# Fitting a nanobody to Stutzerimonas stutzeri thymidine kinase

An arginine on one of the target's helices sits amid a cluster of nanobody side chains, offering a positive charge at its tip and a long stem to pack against. The target is thymidine kinase from Stutzerimonas stutzeri, possibly just one domain of it, and the binder is a 116-residue nanobody. All structures and binding effects here come from computer prediction, not from bench experiments.

Target sequence: MKLEIIRGPAMSGKTTKLQEILRNAGDKGASIMAGVWSPGSLARSVERIASGSLVTTITIDDCSASQLKMLEKVCKASRWPGVTIYAVEAA

Starting nanobody: QVQLVESGGGLVQPGGRLRLSCAASGFPLSIYIVQWYRQSPGTERELVAAISPSGSRTDYGDSVKGRFTISRDNAKTTVYLEMNSLKPEDTATYYCSAPGPYRDYWGRGTQVTVSS

Folding the sequences together gives this model.
């Protein structure tokens, strides 16, 4: 998987950009709201979604620093190279 | 209340057929990927099949390709797994699941037993 991190202050249009990415992905997209997940459970959910070979795009809004570090670790494994994660860092 | 409920499991002879259903209530299943997993005692959960929100794209685990068919009827908020040419190694608890934005949704499972 590839990881694209979207950074910026609150109300800078990060969520709007993420929503546009998800809309453009259509039937190949999945979305996660990071705030209720542990870093480990978030990583497991992302891998589960990617393993089905149906998704090219996963959007993750409102990520903490620890969640982003875990996502970076998972993405280094180079599994599911056709999947891109777009993650918005929480302000 | 959000709920996924599997049905259609049972005991069947080798070479037999079963059709599993996964019915959703309390959320719009039609906009989510749905996956079937299975698990035998002492093993890890295995992805069996997956279907895109529209139903136009499907994928299967290697062990079931050509024998199982996943489909969906979004008007009924239901996903199906048609299982043909069943083998003893298909014996497991079968779970449907949908990844949502706030949590993964899982059914309670339905037992499939393939035995002579």
């Amino acid at each position: 998987m590839k990881l694209e991190i979207i950074r910026g202050p609150a109300m800078s249009g990060k969520t709007t950009k993420l929503q546009e990415i998800l809309r453009n992905a259509g039937d190949k997209g999945a979305s996660i709201m990071a705030g209720v997940w542990s870093p480990g459970s978030l990583a497991r959910s992302v891998e589960r979604i990617a393993s089905g070979s149906l998704v090219t795009t996963i959007t993750i809004d409102d990520c903490s620093a620890s969640q982003l570090k875990m996502l970076e670790k998972v993405c280094k494994a180079s599994r599911w190279p056709g999947v891109t994660i777009y993650a918005v860092e929480a302000a | 209340q959000v709920q996924l409920v599997e049905s259609g499991g049972g005991l069947v002879q080798p070479g037999g057929r079963l059709r599993l259903s996964c019915a959703a209530s309390g959320f719009p299943l039609s906009i989510y990927i749905v996956q079937w997993y299975r698990q035998s005692p002492g093993t890890e959960r295995e992805l069996v099949a997956a279907i895109s929100p529209s139903g136009s794209r499907t994928d299967y685990g290697d062990s079931v390709k050509g024998r199982f068919t996943i489909s969906r009827d979004n008007a009924k908020t239901t996903v199906y797994l048609e299982m043909n040419s069943l083998k003893p190694e298909d014996t497991a608890t079968y779970y449907c699941s949908a990844p949502g934005p706030y949590r993964d949704y899982w059914g309670r499972g339905t037992q499939v037993t393939v035995s002579s």

Numbering runs sequentially along each chain and follows no antibody scheme. The arginine is target R48, initially contacted by binder Q35, Y37, S97, D104 and W106. The binder's CDR3 loop also reaches target M33, W37, S45 and I49, while CDR2 meets the target loops carrying D27, K28 and L54.

Each design makes one or more replacements in the template, meaning the best sequence so far, and is compared with it.

## R to Y at position 57

Introduce R to Y at position 57 and what you get is a steep decline in predicted binding. In CDR2, R57 lies against target K28 and L54 and hydrogen bonds to the L54 backbone. With tyrosine, the model cannot place the binder reliably. A stiff ring probably cannot copy arginine's flexible reach.

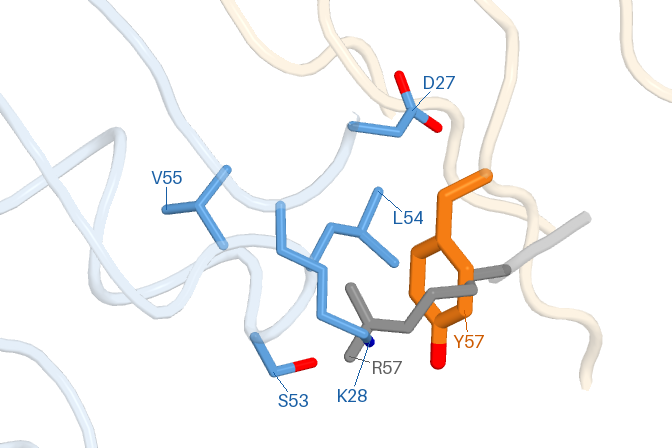
R to Y at position 57 near target D27, K28 and L54, with the old side chain gray, the new one orange and target residues blue. Dashes in these pictures mark polar contacts in a single prediction; the text counts only contacts that most of the models share.

## S to A at position 56

Carrying S to A at position 56, the binder forms a predicted interaction that roughly matches the template's. Removing the hydroxyl costs this CDR2 residue its hydrogen bond to target D27, which alanine only grazes. That bond seems dispensable, perhaps because binder S52 and S54 also engage D27. The template keeps serine.

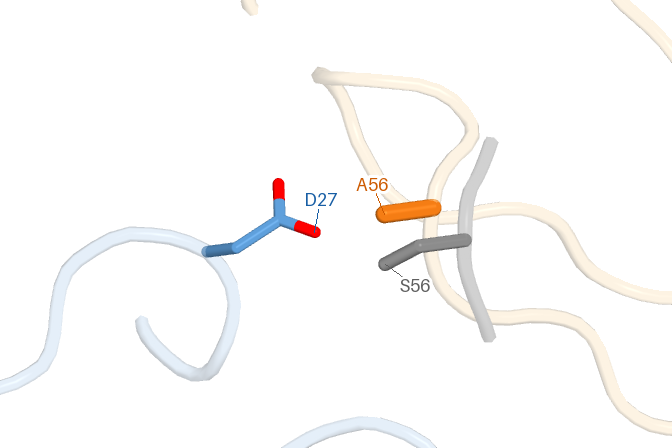
S to A at position 56 beside target D27.

## S to N at position 54

The variant with S to N at position 54 should bind far less tightly than the template, according to the model. S54, in CDR2, hydrogen bonds to target D27 through both backbone and side chain. Asparagine yields no dependable structure of the complex, suggesting that the loop, as it stands, relies on serine's short hydroxyl.

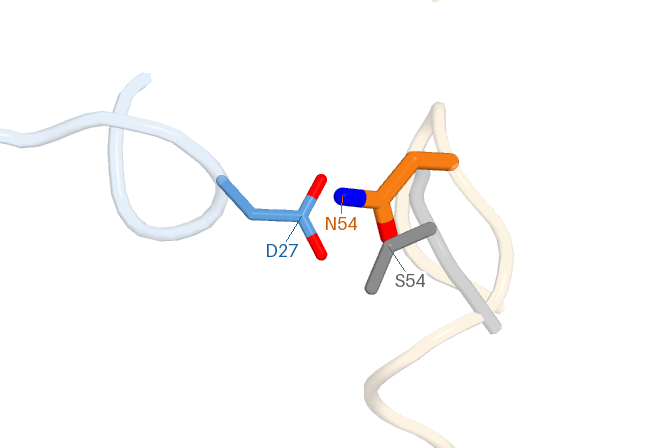
S to N at position 54 beside target D27.

## R to K at position 57

The modelled interface after R to K at position 57 is plausibly much less stable. Lysine preserves the positive charge, yet no convincing arrangement replaces R57's contacts with target K28 and L54. Charge alone is evidently insufficient, and arginine's broad, flat guanidinium tip may matter.

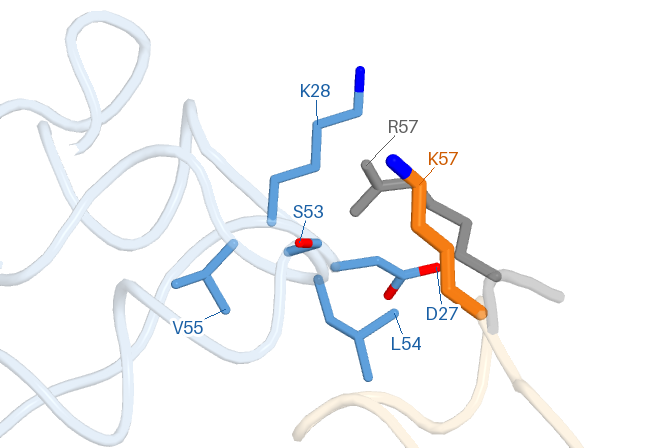
R to K at position 57 near target D27, K28 and L54.

## R to Q at position 57

Basically, R to Q at position 57 pushes predicted binding sharply downward. Glutamine can donate hydrogen bonds, but it is shorter and neutral, and the binder's placement again becomes uncertain. Spanning target K28 and L54 seems to take arginine's combination of length and bonding geometry, so R57 stays.

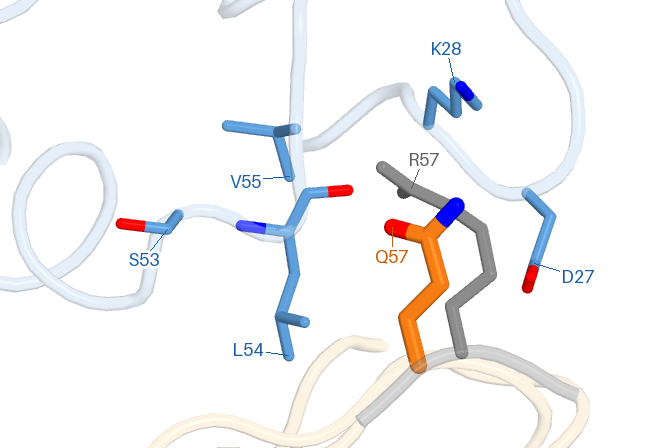
Position 57 changed from R to Q, with target D27, K28 and L54.

## G to E at position 100

Introduce G to E at position 100 and predicted binding falls a long way. This CDR3 glycine only brushes target W37, and the glutamate version has no trustworthy bound structure. So slight a contact does not explain the loss. The loop may need glycine's backbone freedom or lack room for a side chain.

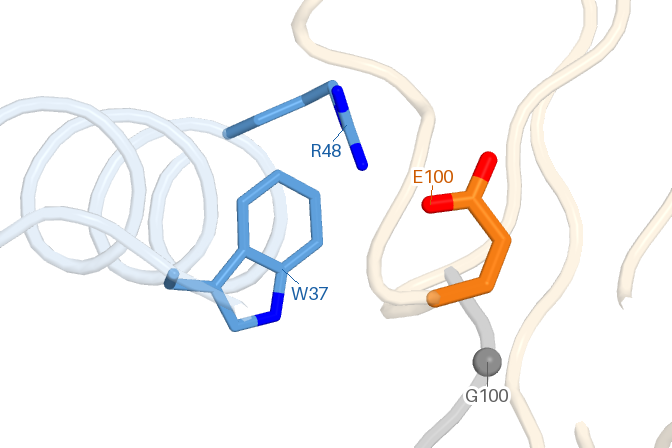
G to E at position 100 near target W37 and R48.

## P to K at position 53

Carrying P to K at position 53, the binder forms a predicted interaction far stronger than the template's. Proline, in CDR2, hardly meets target D27. Lysine packs against it, bonds to it through its own backbone, and hydrogen bonds to the backbones of target G26 and G29. This makes chemical sense, since proline lacks a backbone NH while lysine supplies one, plus a long arm ending in a donor.

Elsewhere, binder R57 gains a salt bridge with D27 and binder Y102 reaches target V36. Binder S56 loses its bond to D27, and binder D59 leaves target L54. This design becomes the template.

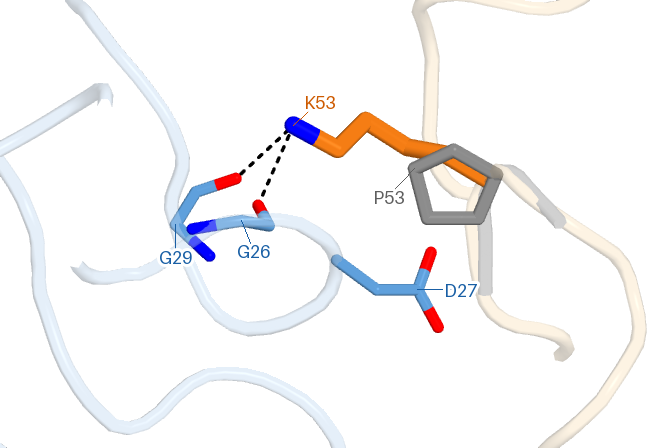
P to K at position 53 with target G26, D27 and G29.

## A to L at position 50

The variant with A to L at position 50 should, by prediction, bind much more weakly than the template. A50, in CDR2, rests against target L54. Leucine might offer more hydrophobic contact, but the model finds no credible fit, probably because the space suits only a small side chain.

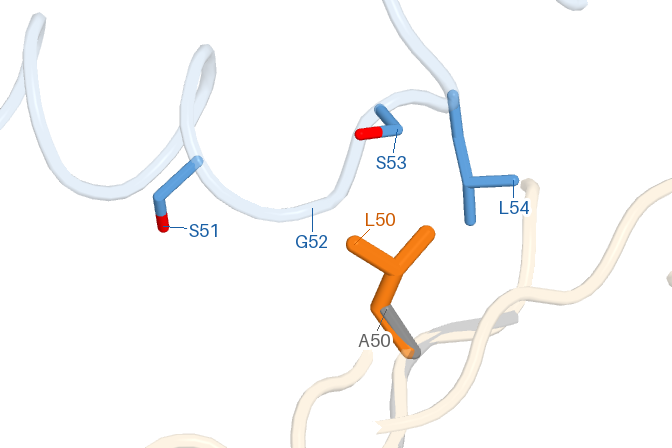
A to L at position 50, laid onto the earlier design's pose near target S51, G52, S53 and L54.

## S to R at position 56

The modelled interface after S to R at position 56 is plausibly as stable as before. Serine now scarcely contacts target D27, and arginine does no more, despite its complementary charge. A nearby opposite charge does not guarantee a salt bridge. The template is unchanged.

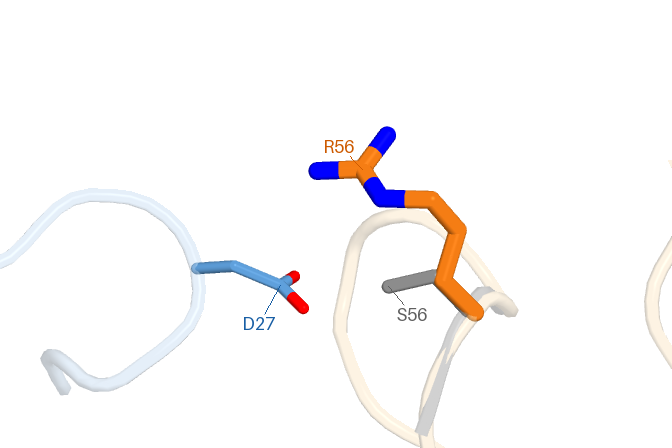
S to R at position 56 beside target D27.

## Y to F at position 102

Basically, Y to F at position 102 pushes predicted binding nowhere. Both rings pack against target M33 and V36, so this CDR3 position appears to work through its hydrophobic face, with little help from the hydroxyl. Tyrosine remains.

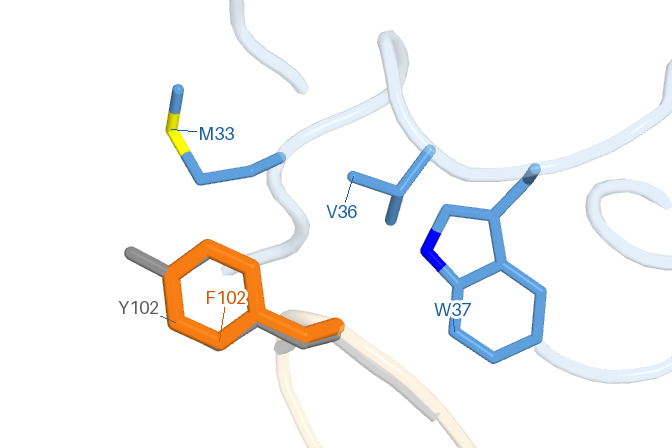
Y to F at position 102 with target M33, V36 and W37.

## Positions 50, 51, 52 and 104

Introduce A to L at position 50, I to L at position 51, S to P at position 52 and D to L at position 104, and what you get is a large decline in predicted binding. No reliable complex emerges.

In the template's CDR2, A50 packs against target L54, I51 skims it, and S52 hydrogen bonds to target D27. In CDR3, D104 packs against target W37 and R48, hydrogen bonds to S45 and forms a salt bridge with R48. Proline and leucine cannot supply those polar interactions. However, L50 alone already causes a large predicted loss, so the other replacements cannot be judged separately.

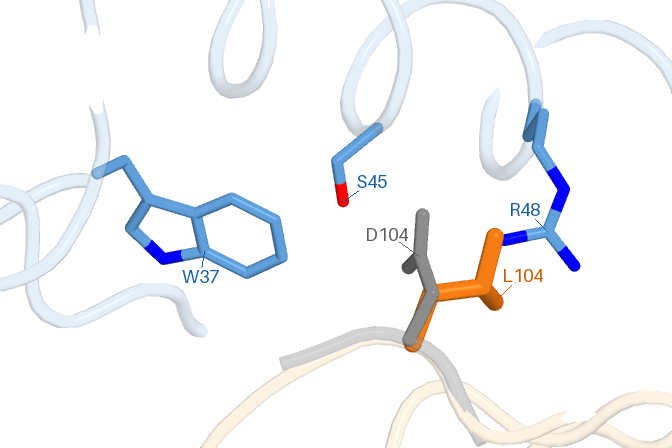
D to L at position 104, laid onto the earlier design's pose near target W37, S45 and R48.

## S to N at position 54, alongside K53

Carrying S to N at position 54, the binder now forms a predicted interaction about equal to the template's. Asparagine keeps the backbone bond to target D27 and trades the side-chain bond for packing, while binder D59 loses its packing against target S53.

The same replacement was very costly in the starting sequence. K53 presumably secures the loop well enough to make the hydroxyl optional, showing how a replacement's effect can depend on its neighbors. Serine is retained.

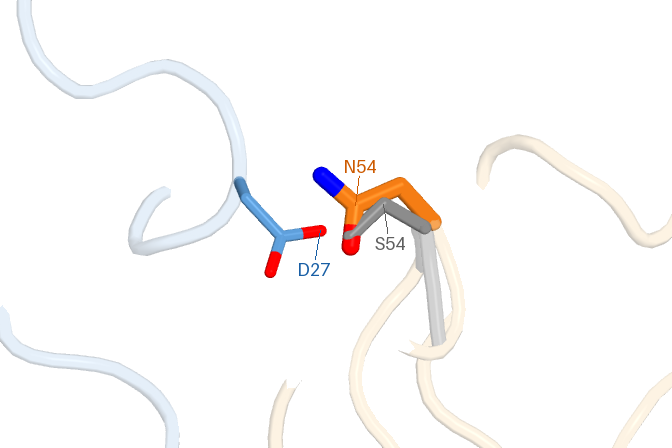
Position 54 changed from S to N, next to target D27.

## T to W at position 58

The variant with T to W at position 58 is expected to bind about as well as the template. Both residues make only glancing contact with target L54, so the added bulk in CDR2 finds no new partner. Binder A50 loses its packing on L54, and binder D59 its packing on target S53, without evident cost. Threonine stays.

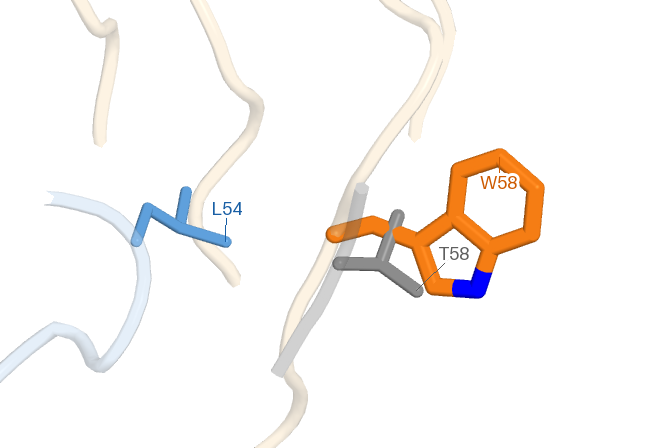
T to W at position 58 near target L54.

## D to P at position 104

The modelled interface after D to P at position 104 is plausibly far less stable. Proline still touches target W37 but gives up the hydrogen bond to S45 and the packing and salt bridge with R48. Binder I33, P101 and Y102 also lose contacts with target V55, W37 and V36, respectively. Both the missing acid and a distorted CDR3 could contribute.

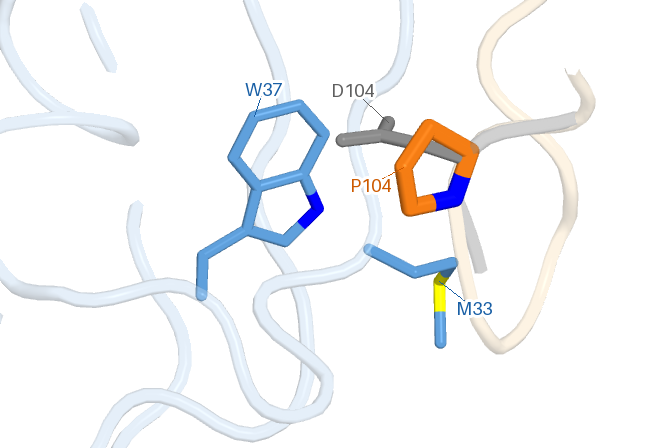
D to P at position 104, with the old binder laid onto the new pose near target M33 and W37.

## S to R at position 54

Basically, S to R at position 54 leaves predicted binding where it is. Like asparagine, arginine keeps the backbone bond to target D27 and packs against it in place of serine's side-chain bond. Binder S56 gains hydrogen bonds to D27, but binder K53 loses its packing there and binder I33 leaves target V55. Binder R57 also loses its salt bridge and approaches the like-charged target K28. These shifts may cancel, and the replacement is not kept.

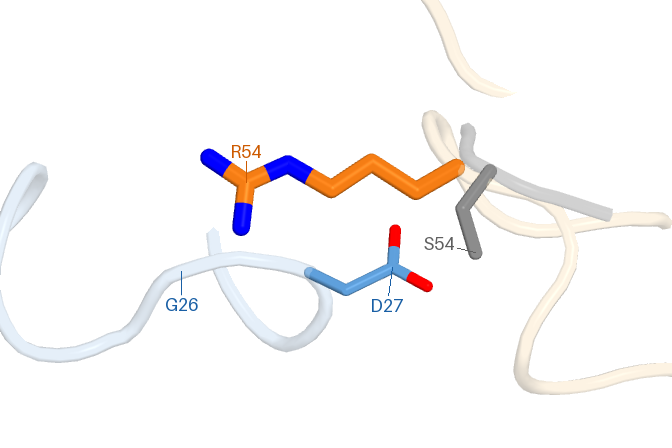
S to R at position 54 with target G26 and D27.

## P to Y at position 99

Introduce P to Y at position 99 and what you get is an improvement in predicted binding. Proline, in CDR3, packs against target I49, whereas tyrosine covers both I49 and R48. A broad aromatic ring suits arginine's stem and flat tip, which plausibly explains the gain.

Binder A50 adds contact with target G52, and binder S56 regains its bond to D27. Binder I33 loses target I49 and V55, and binder D59 stops packing against target S53. This design becomes the template.

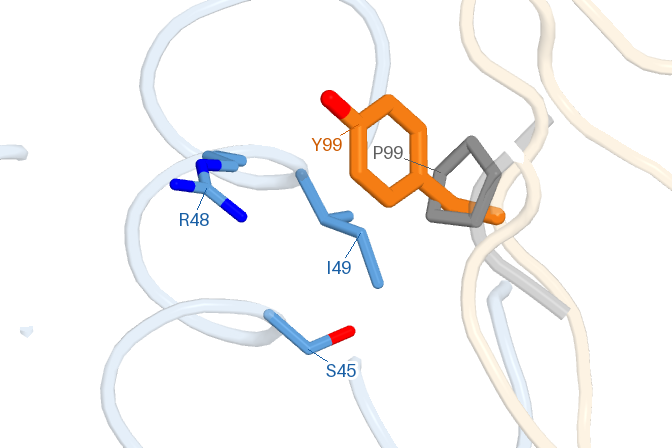
P to Y at position 99 with target S45, R48 and I49.

## V to T at position 34

Carrying V to T at position 34, the binder forms a predicted interaction on a par with the template's. Neither of these similarly shaped residues has a persistent target contact from this CDR1 position. Binder I33 regains target V55 and binder P101 forms a backbone hydrogen bond to target W37, while binder S56 lets go of D27. The template stands.

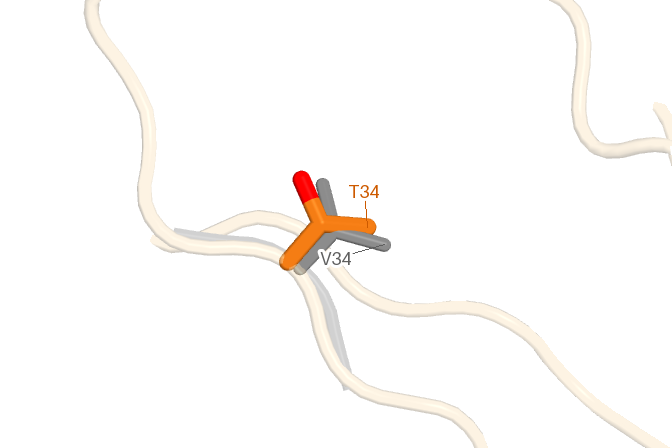
V to T at position 34, with no target residue close enough to be drawn.

## Positions 31, 34, 56 and 104

The variant with I to E at position 31, V to T at position 34, S to R at position 56 and D to E at position 104 should bind more tightly than the template, the model predicts.

CDR1 positions 31 and 34 have no lasting target contact before or after, and R56 gives up serine's bond to target D27. In this template, D104 packs against target W37 and hydrogen bonds to S45. The longer E104 keeps both, adds packing against S45 and R48, and forms a salt bridge with R48. Binder I33 also picks up target V55, and the P101 backbone bonds to W37.

Glutamate's extra reach is an attractive explanation, especially as T34 and R56 were each neutral earlier. But neither E104 nor E31 is tested alone, so credit belongs to the combination, which is carried forward whole.

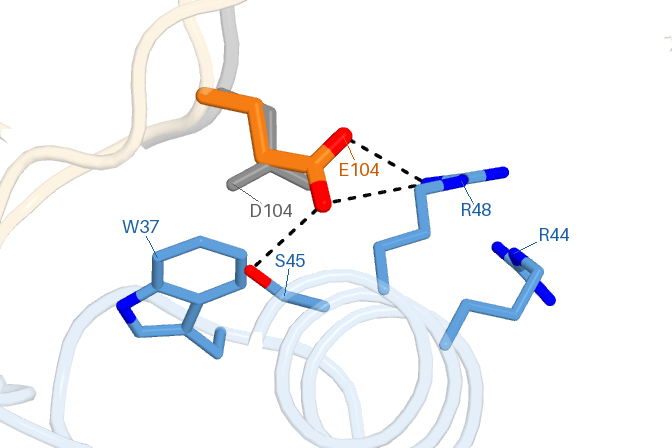
D to E at position 104 with target W37, R44, S45 and R48.

## What this target wants

That last design is the best overall, with a confidently modelled interface and far better predicted binding than the start. Its new residues are E31, T34, K53, R56, Y99 and E104.

Final nanobody: QVQLVESGGGLVQPGGRLRLSCAASGFPLSEYITQWYRQSPGTERELVAAISKSGRRTDYGDSVKGRFTISRDNAKTTVYLEMNSLKPEDTATYYCSAYGPYREYWGRGTQVTVSS

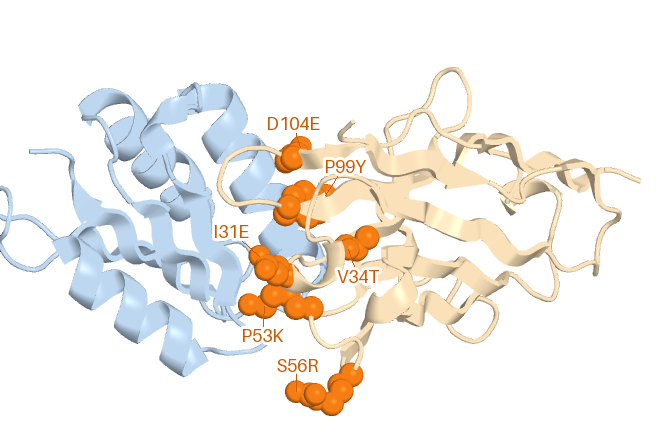
The whole final complex, with the target pale blue, the binder pale orange and side chains that differ from the start as orange spheres.

Around target G26 to G29, the predictions favor hydrogen bond donors. Binder K53 reaches the loop's backbone and joins S52 and S54 at D27, while arginine is the only residue tried at binder position 57 that works against target K28 and L54.

Around target R48, they favor an aromatic ring at binder position 99 and an acid at 104 that also reaches target S45, supported by binder Q35 and W106. Target M33 and V36 accept either tyrosine or phenylalanine at binder position 102.

The predictions argue against enlarging binder A50 to leucine, putting glutamate in place of G100, replacing R57 or placing proline at 104. Binder positions 34, 56 and 58 tolerate the replacements tried, as does 54 once K53 is present, but none of those replacements improves predicted binding on its own.